# Mutating a helical minibinder against AmpR

The site on AmpR, a bacterial helix-turn-helix transcriptional activator, posed a mixed chemical problem. Leucines and aromatic rings lay among charged side chains and loop backbone, so a binder had to cover greasy surface without leaving the polar groups beside it stripped of water and unpaired. All structures and binding effects described here were computed, and none should be taken as an experimental measurement.

Target sequence: MRDWLPLNALRAFESSARHLNFTRAARELNVTQAAVSQQVRMLEERLNIQLFKRLPRGWISPTKGWPYCRC

Starting binder, 78 residues: SDEEYLEELIGLYKALKQLLKKIKEYLKKLPKMAKKADSEEARLIRRRYKQTKKMFERFKKLKDEIAEMIEAVKERLQ

This is the structural model for those sequences.
């Protein structure tokens, strides 16, 4: 029973991926940007997957330009 | 750059496919666990299933949206 997928981490990732912007995701979820990043990292570790790319691979920083809203 | 953005979108698309596969495997396990649990625990498991299924559907939609964005960026780059 205690082997649940972490729903809060799933929500953090969903918002981050949809906004392509960690700051907007944090605002939507009423938490800090650091909390969003921590939840996404925990999800990656728990599931043994990479969810966001960064150099060379990993998280995509909000400062790397996630300006796209709709294109 | 648009090329870096495209690579990030493709990486995200692949990550969503992997995530969906893992969530689907998890969703297959929950009904089996519910059958073996007492009635109170089975209710908790079924509630978790509904919440997780909702997230699964949202990730499917997001994956499709990312696929559309990938195609749009490819057109800009040609």
């Amino acid at each position: 029973m205690r082997d649940w997928l972490p729903l809060n981490a799933l929500r953090a990732f969903e918002s981050s991926a949809r906004h392509l912007n960690f700051t907007r995701a944090a605002r939507e979820l009423n938490v800090t940007q650091a909390a969003v990043s921590q939840q996404v990292r925990m999800l990656e570790e728990r599931l043994n997957i990479q969810l966001f790319k960064r150099l060379p691979r990993g998280w995509i920083s909000p400062t790397k330009g996630w300006p796209y809203c709709r294109c | 750059s648009d090329e870096e953005y495209l690579e990030e979108l493709i990486g995200l698309y692949k990550a969503l496919k992997q995530l969906l596969k893992k969530i689907k495997e998890y969703l297959k396990k929950l009904p089996k666990m519910a059958k073996k649990a007492d009635s109170e625990e089975a209710r908790l498991i079924r509630r978790r299933y509904k919440q997780t299924k909702k997230m699964f559907e949202r990730f499917k939609k997001l994956k499709d949206e990312i696929a559309e964005m990938i195609e749009a960026v490819k057109e800009r780059l040609q």

The binder met the site with two helices. The first laid Leu12, Leu16 and Leu19 against target Phe13 and ran alongside the target loop from Ile49 to Lys53. The second brought Met55, Phe59 and Leu62 onto the target helix spanning Leu10 to Arg18. Each mutant was made from the working design, meaning the best one at that point.

1. The first mutant combined Ala15 to Phe, Glu41 to Asp, Ile45 to Val and Leu62 to Phe. Versus the starting design, it was predicted to bind far more weakly. Ala15 had rested against target Leu51, Glu41 against target Met1, Ile45 against target Trp4, and Leu62 against target Ala17 and Arg18. The mutant could not be placed reliably on the target. The new rings may have crowded the interface, but no single mutation could be blamed.

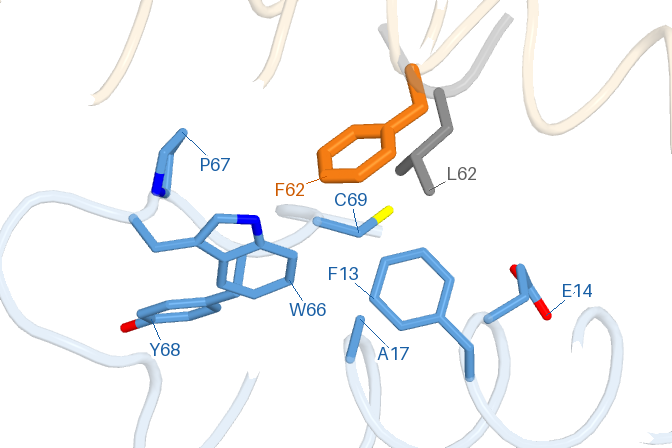
Binder Leu62 to Phe, with the old side chain in gray, the new one in orange, and target residues including Phe13, Glu14, Ala17 and Trp66 in blue. The close-ups each come from a single predicted structure, whose polar contacts are dashed; some don't hold up in repeat predictions, and the text doesn't count them.

2. For Glu8 to Lys, Leu12 to Ile, Ile23 to Phe and Arg48 to Asn together, the binding prediction was a loss. Glu8 had touched target Ile60, and Leu12 had sat among target Phe13, Ala17 and Phe52. Ile23 had only grazed the target, while Arg48 had lain against target Trp4 and Leu7 and hydrogen-bonded to the backbone of target Leu5. With no trustworthy pose for the mutant, the effects of charge and shape could not be separated.

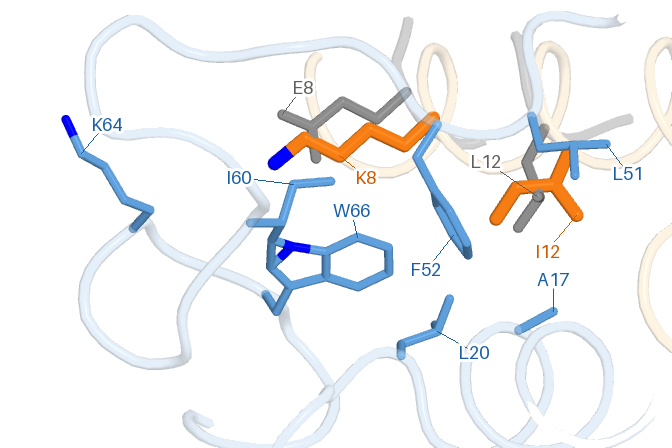
Binder Leu12 to Ile and Glu8 to Lys, with target residues including Ala17, Phe52, Ile60 and Lys64.

3. Following Lys22 to Arg, Tyr26 to Phe, Thr52 to Arg and Arg58 to Lys, the target was expected to be bound far worse than by the working design. Lys22 and Tyr26 had hydrogen-bonded to the target backbone at Leu47 and Leu5, respectively, and Arg58 had formed a salt bridge with target Glu14. Thr52 had just brushed target Leu5 and Leu7. The mutant's position was uncertain, so disturbed polar contacts and a poorly accommodated Arg52 both remained conjectures.

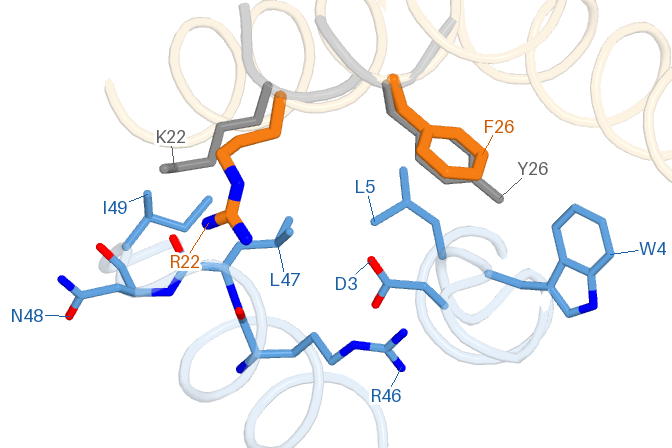
Binder Lys22 to Arg and Tyr26 to Phe, laid onto the earlier design's pose, with target residues including Trp4, Leu5, Leu47 and Ile49.

4. With Leu12 to Val, Leu19 to Phe, Lys22 to Met and Arg58 to Met, the modelled grip on the target was far looser than before. Both leucines had contacted target Phe13, and one became smaller while the other grew. The methionines could reproduce neither the hydrogen bond from Lys22 to target Leu47 nor the salt bridge from Arg58 to target Glu14. Any of these changes might have mattered, and no dependable pose emerged.

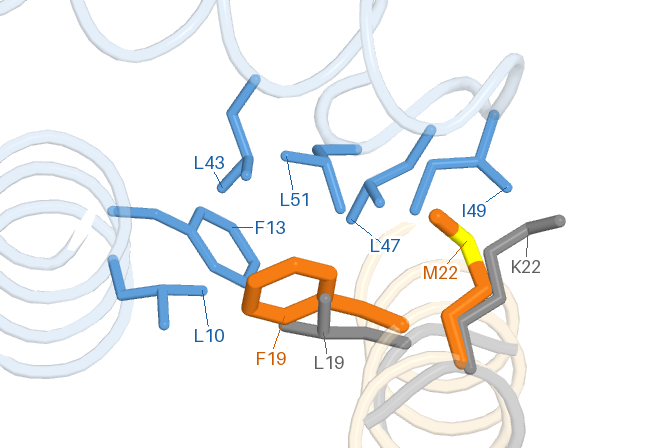
Binder Leu19 to Phe and Lys22 to Met, laid onto the earlier design's pose, with target residues including Leu10, Phe13, Leu47 and Ile49.

5. The Phe59 to Asp mutant, set against the working design, was predicted to bind more weakly. From the second helix, the ring had covered target Leu10, Phe13 and Glu14. Although the mutant's placement was unresolved, a short carboxylate would presumably give up that hydrophobic cover and bring negative charge toward target Glu14. The starting sequence remained the working design.

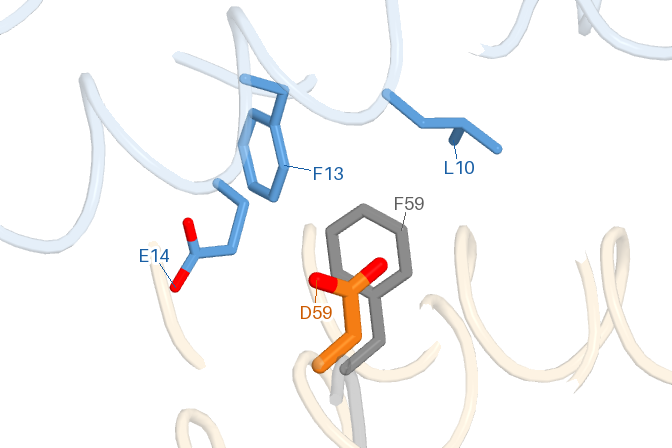
Binder Phe59 to Asp, with target Leu10, Phe13 and Glu14.

6. The binding prediction for Gly11 to Thr was a gain. This first-helix glycine had made no lasting contact, whereas threonine reached Gln50 and Lys53 in the target loop. Binder Glu8 also came against target Lys53, although binder Leu19 lost touch with target Ile49. A modest side chain probably filled vacant space beside the loop, and replacing glycine may also have steadied the helix. Thr11 was carried forward.

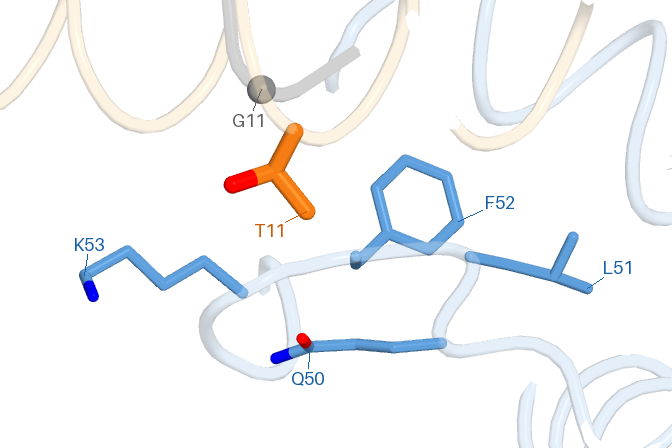
Binder Gly11 to Thr, with target Gln50, Leu51, Phe52 and Lys53.

7. Following Gln51 to Glu, the target was expected to be bound better than by the working design. The glutamine, on the second helix, had leaned on target Leu7. Glutamate kept that contact and added a salt bridge to target Arg11. Because the two side chains are almost the same shape, the new charge pairing was the likely source of the gain. Glu51 joined Thr11 in the working design.

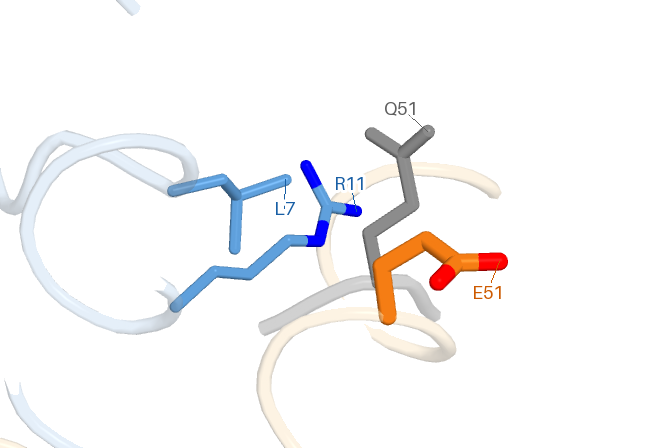
Binder Gln51 to Glu, with target Leu7 and Arg11.

8. The Glu8 to Arg mutant's computed grip was looser than before. In the working design, Glu8 lay against target Lys53 and hydrogen-bonded to the backbone of target Lys53 and Arg54. Arginine bonded instead to the backbone of target Lys64, and binder Thr11 lost a contact with target Phe52. A carboxylate can accept hydrogen bonds from backbone amides and a guanidinium cannot, which plausibly explained why glutamate suited this loop. Glu8 stayed.

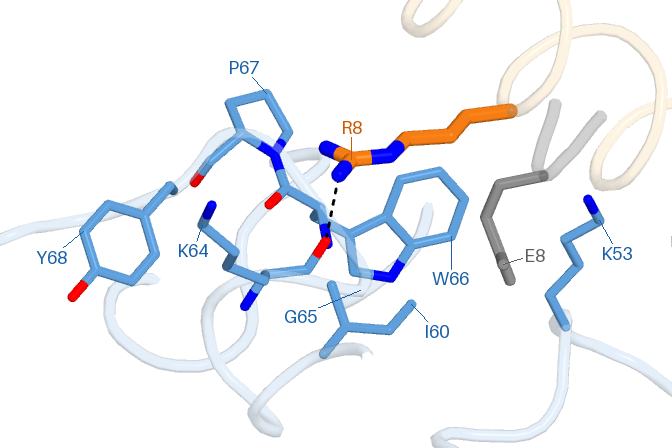
Binder Glu8 to Arg, with target residues including Lys53, Ile60, Lys64 and Trp66.

9. The Glu25 to Ala mutant and the working design were predicted to bind about the same. Neither side chain at this first-helix position made steady contact with the target, so there was probably little to lose. Binder Glu8 picked up a contact with target Phe52 without evident benefit, and the mutation was not kept.

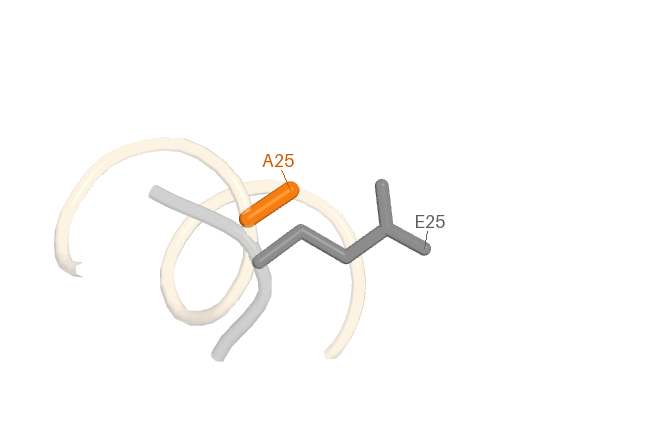
Binder Glu25 to Ala, with no target residue near enough to be drawn.

10. For Arg48 to Asn, the binding prediction was essentially no change. Arginine had hydrogen-bonded to the backbone of target Leu5 and touched target Leu7, while the shorter asparagine simply rested against target Trp4. Binder Glu8 also lost its bond to the backbone of target Lys53, and binder Leu19 and Ile23 drew away from target Leu10 and Leu5, respectively. The contacts did not explain why this cost so little. Arg48 was retained.

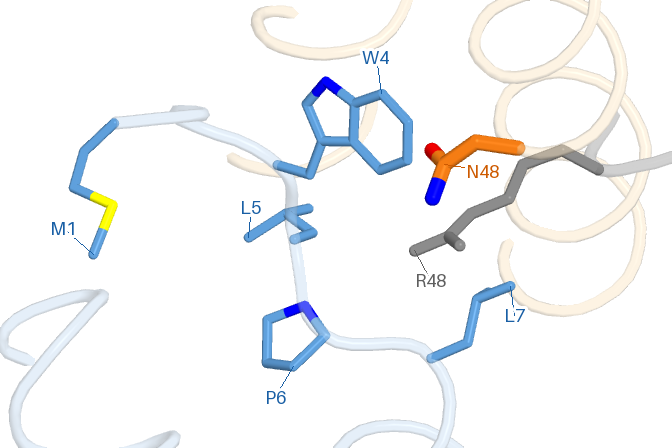
Binder Arg48 to Asn, with target Met1, Trp4, Leu5, Pro6 and Leu7.

11. After Leu62 to Asp, the target was expected to be bound far worse than by the working design. Leucine had covered target Ala17 and Arg18, but aspartate sat against target Glu14, putting like charges together. The salt bridges from binder Glu51 to target Arg11 and from binder Arg58 to target Glu14 both disappeared. In this sequence context, the repulsion seemed to unsettle the charge pairing along the second helix, and the mutation was dropped.

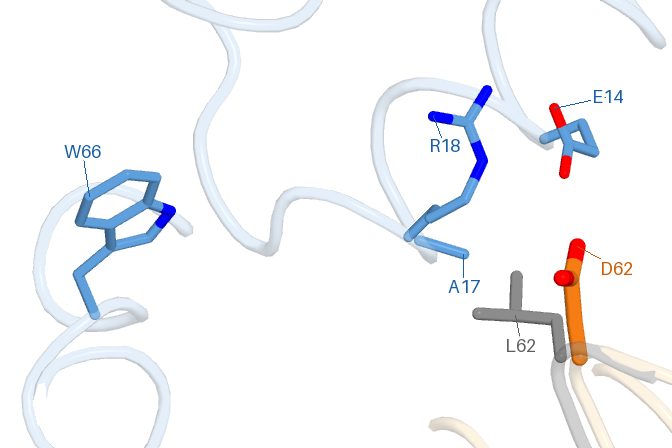
Binder Leu62 to Asp, with target Glu14, Ala17, Arg18 and Trp66.

12. With Tyr26 to Asp, the modelled grip was about as tight as before. The tyrosine, on the first helix, had lain across target Trp4 and Leu5. Aspartate still touched that tryptophan and hydrogen-bonded to the backbone of target Leu5, while binder Lys22 lost contact with target Ile49. The polar bond may have made up for the missing ring. The working design kept Tyr26.

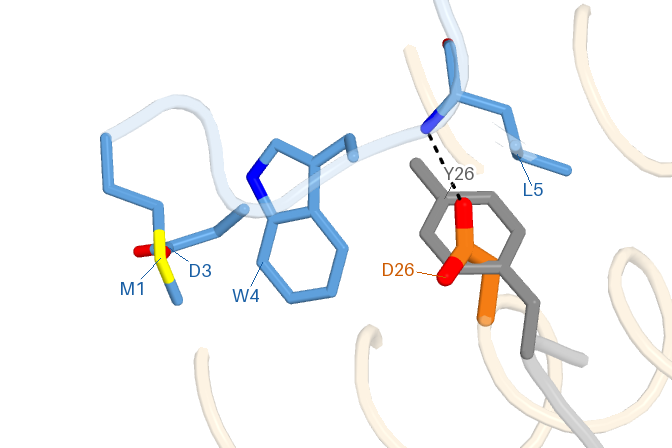
Binder Tyr26 to Asp, with target Met1, Asp3, Trp4 and Leu5.

13. Versus the working design, the Tyr26 to Arg mutant was predicted to bind far more weakly. Arginine contacted target Trp4 and Leu5 as tyrosine had, so local packing did not account for the loss. Binder Arg48, however, gave up its bond to the backbone of target Leu5 and paired with target Asp3. Binder Glu51 lost its salt bridge to target Arg11, although binder Glu8 gained one to target Arg54. The added positive charge may have shifted the interface unfavorably, and it was not kept.

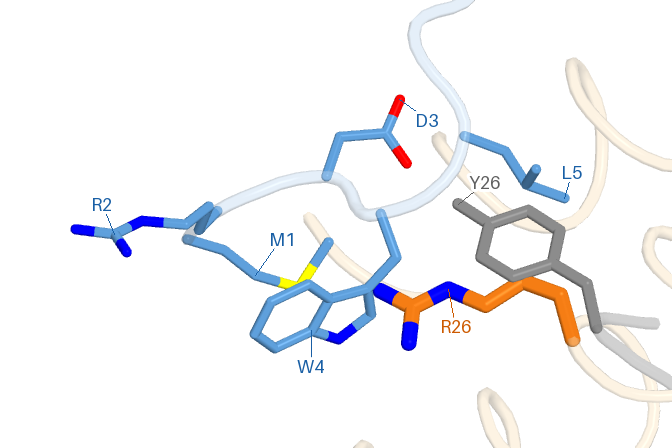
Binder Tyr26 to Arg, with target Met1, Arg2, Asp3, Trp4 and Leu5.

14. For Ala15 to Gly, Lys32 to Arg, Met55 to Leu and Glu65 to Arg together, the binding prediction was a gain. Ala15 had pressed on target Leu51, whereas glycine only skimmed that loop, and binder Leu19 regained target Ile49. Leu55 took over methionine's contacts with target Leu10, Arg11 and Glu14. Binder position 32 stayed out of steady contact, and Arg65 came just within reach of target Arg18. A closer fit at the loop or better packing by leucine could have helped, but neither was tested alone. All four mutations were carried forward.

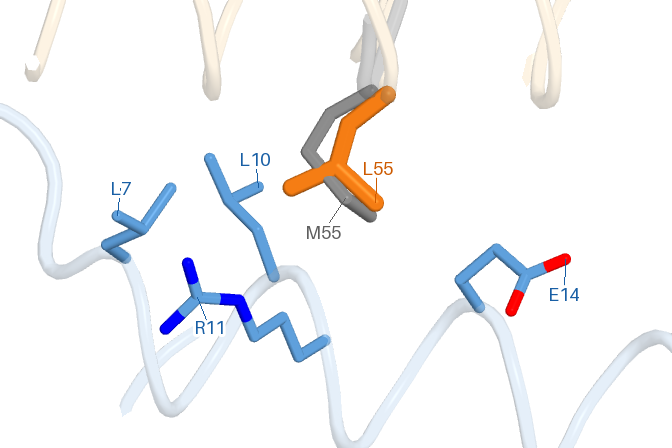
Binder Met55 to Leu, with target Leu7, Leu10, Arg11 and Glu14.

15. Following Gly15 to Lys, the target was expected to be bound far worse than by the working design. Glycine had lightly touched target Ile49, Gln50 and Leu51, and the lysine mutant gave no reliable pose. The simplest inference was that the helix passed too close to this loop to admit a long, charged side chain. Gly15 stayed.

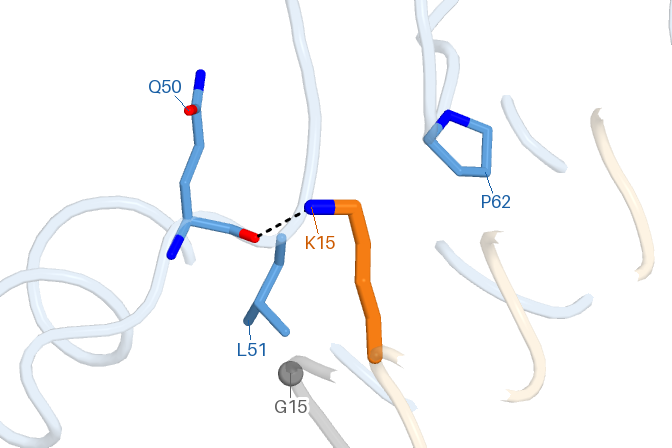
Binder Gly15 to Lys, with target Gln50, Leu51 and Pro62.

16. When Leu62 to Asp was made in the current working design, the computed grip was scarcely different from before. Leucine had touched target Ala17, and aspartate again sat beside the like charge of target Glu14. This time the salt bridges survived, and contacts appeared from binder Tyr5 to target Pro62 and from binder Met69 to target Leu20. Having Arg65 in place of glutamate a turn along the binder helix may have made the acid tolerable, though that was not isolated. Leu62 was retained.

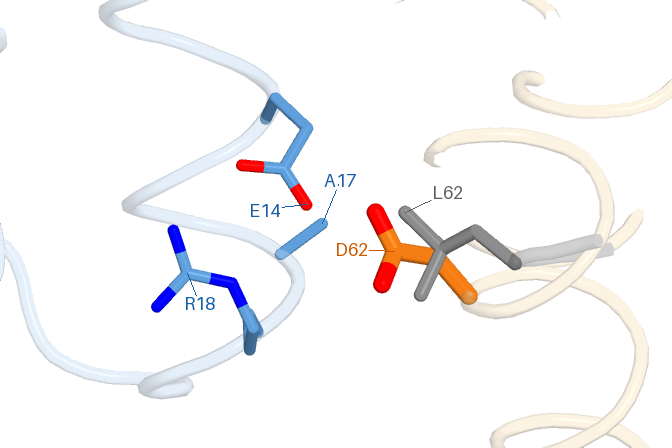
Binder Leu62 to Asp, with target Glu14, Ala17 and Arg18.

17. Compared with the working design, the Thr11 to Lys mutant was predicted to bind more weakly. Lysine kept threonine's contacts with target Gln50 and Lys53 and even added a hydrogen bond to that glutamine, so the contacts alone did not explain the loss. Positive charge beside target Lys53, or the cost of ordering a flexible chain, may have outweighed the new bond. Thr11 stayed.

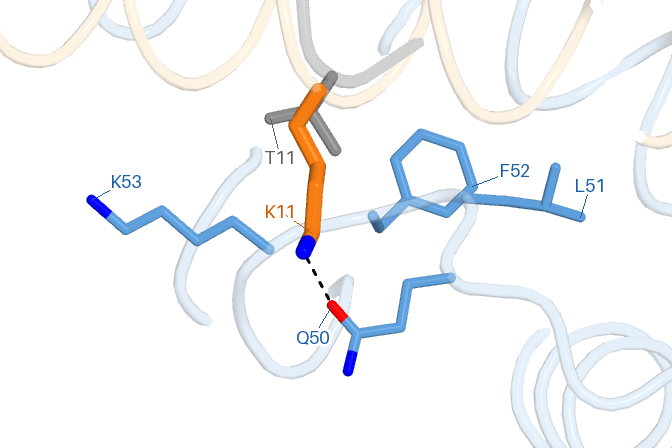
Binder Thr11 to Lys, with target Gln50, Leu51, Phe52 and Lys53.

18. For Glu8 to Asn, Leu12 to Ile, Gly15 to Ile and Arg48 to Tyr, the binding prediction was a large loss. Tyr48 preserved the bond to the backbone of target Leu5, but the first helix changed partners. Asn8 left the target backbone at Lys53 and Arg54 for target Pro56 and Trp66, and Ile12 exchanged target Phe13, Ala17 and Phe52 for target Trp59. Ile15 met target Phe13, Leu51, Arg54 and Leu55, while binder Glu7 lost its salt bridge to target Lys53 and binder Leu16 left target Phe13. Bulk at binder position 15 may have contributed, but the blame could not be apportioned.

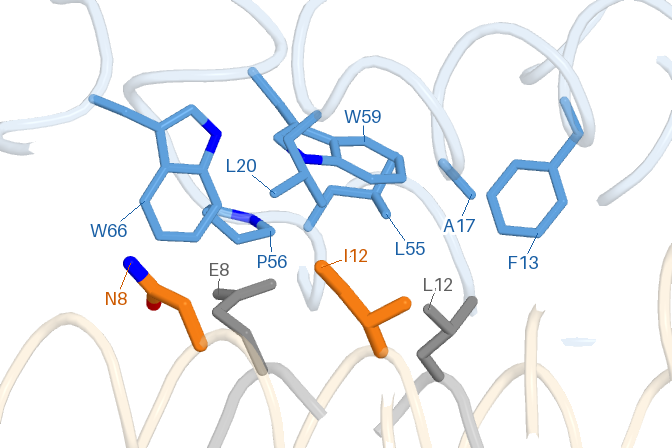
Binder Glu8 to Asn and Leu12 to Ile, with target residues including Phe13, Ala17, Pro56, Trp59 and Trp66.

The best design overall was mutant 14, carrying Gly11 to Thr, Ala15 to Gly, Lys32 to Arg, Gln51 to Glu, Met55 to Leu and Glu65 to Arg. It was predicted to bind far better than the start, and its interface was modelled with confidence.

Final sequence: SDEEYLEELITLYKGLKQLLKKIKEYLKKLPRMAKKADSEEARLIRRRYKETKKLFERFKKLKDRIAEMIEAVKERLQ

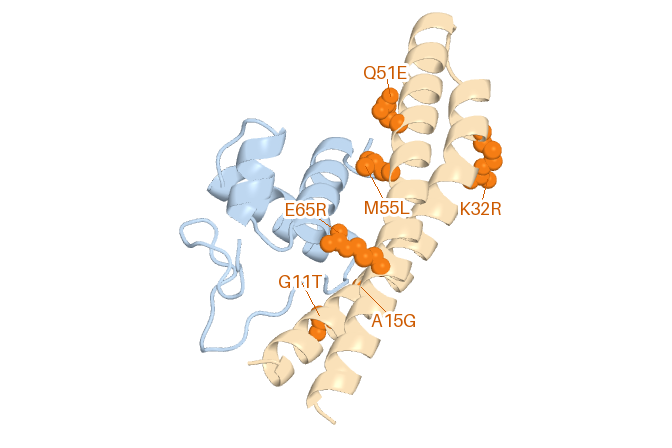
The whole final complex, with the target in pale blue, the binder in pale orange and the side chains that differ from the start as orange spheres.

Taken together, the predictions favored a hydrophobic center, with binder Leu12, Leu16, Leu19 and Phe59 around target Phe13 and binder Leu55 beside target Leu10. Of these, only Phe59 was mutated alone, and aspartate was a poor substitute. Around that center they favored matched polar partners: binder Glu51 for target Arg11, and binder Glu8 for the target backbone at Lys53 and Arg54. The salt bridges from binder Glu7 to target Lys53 and from binder Arg58 to target Glu14 persisted but were not tested separately. Facing the target loop, the preferred design had compact threonine at binder position 11 and glycine at 15, and every mutant with a large residue at 15 fared far worse.

The predictions argued against arginine at binder positions 8 and 26 and lysine at 11 and 15, while tolerating Ala25, Asp26 and Asn48. Leucine was the safer choice at binder position 62, because an acid beside target Glu14 was predicted to be harmless in one background and very costly in another.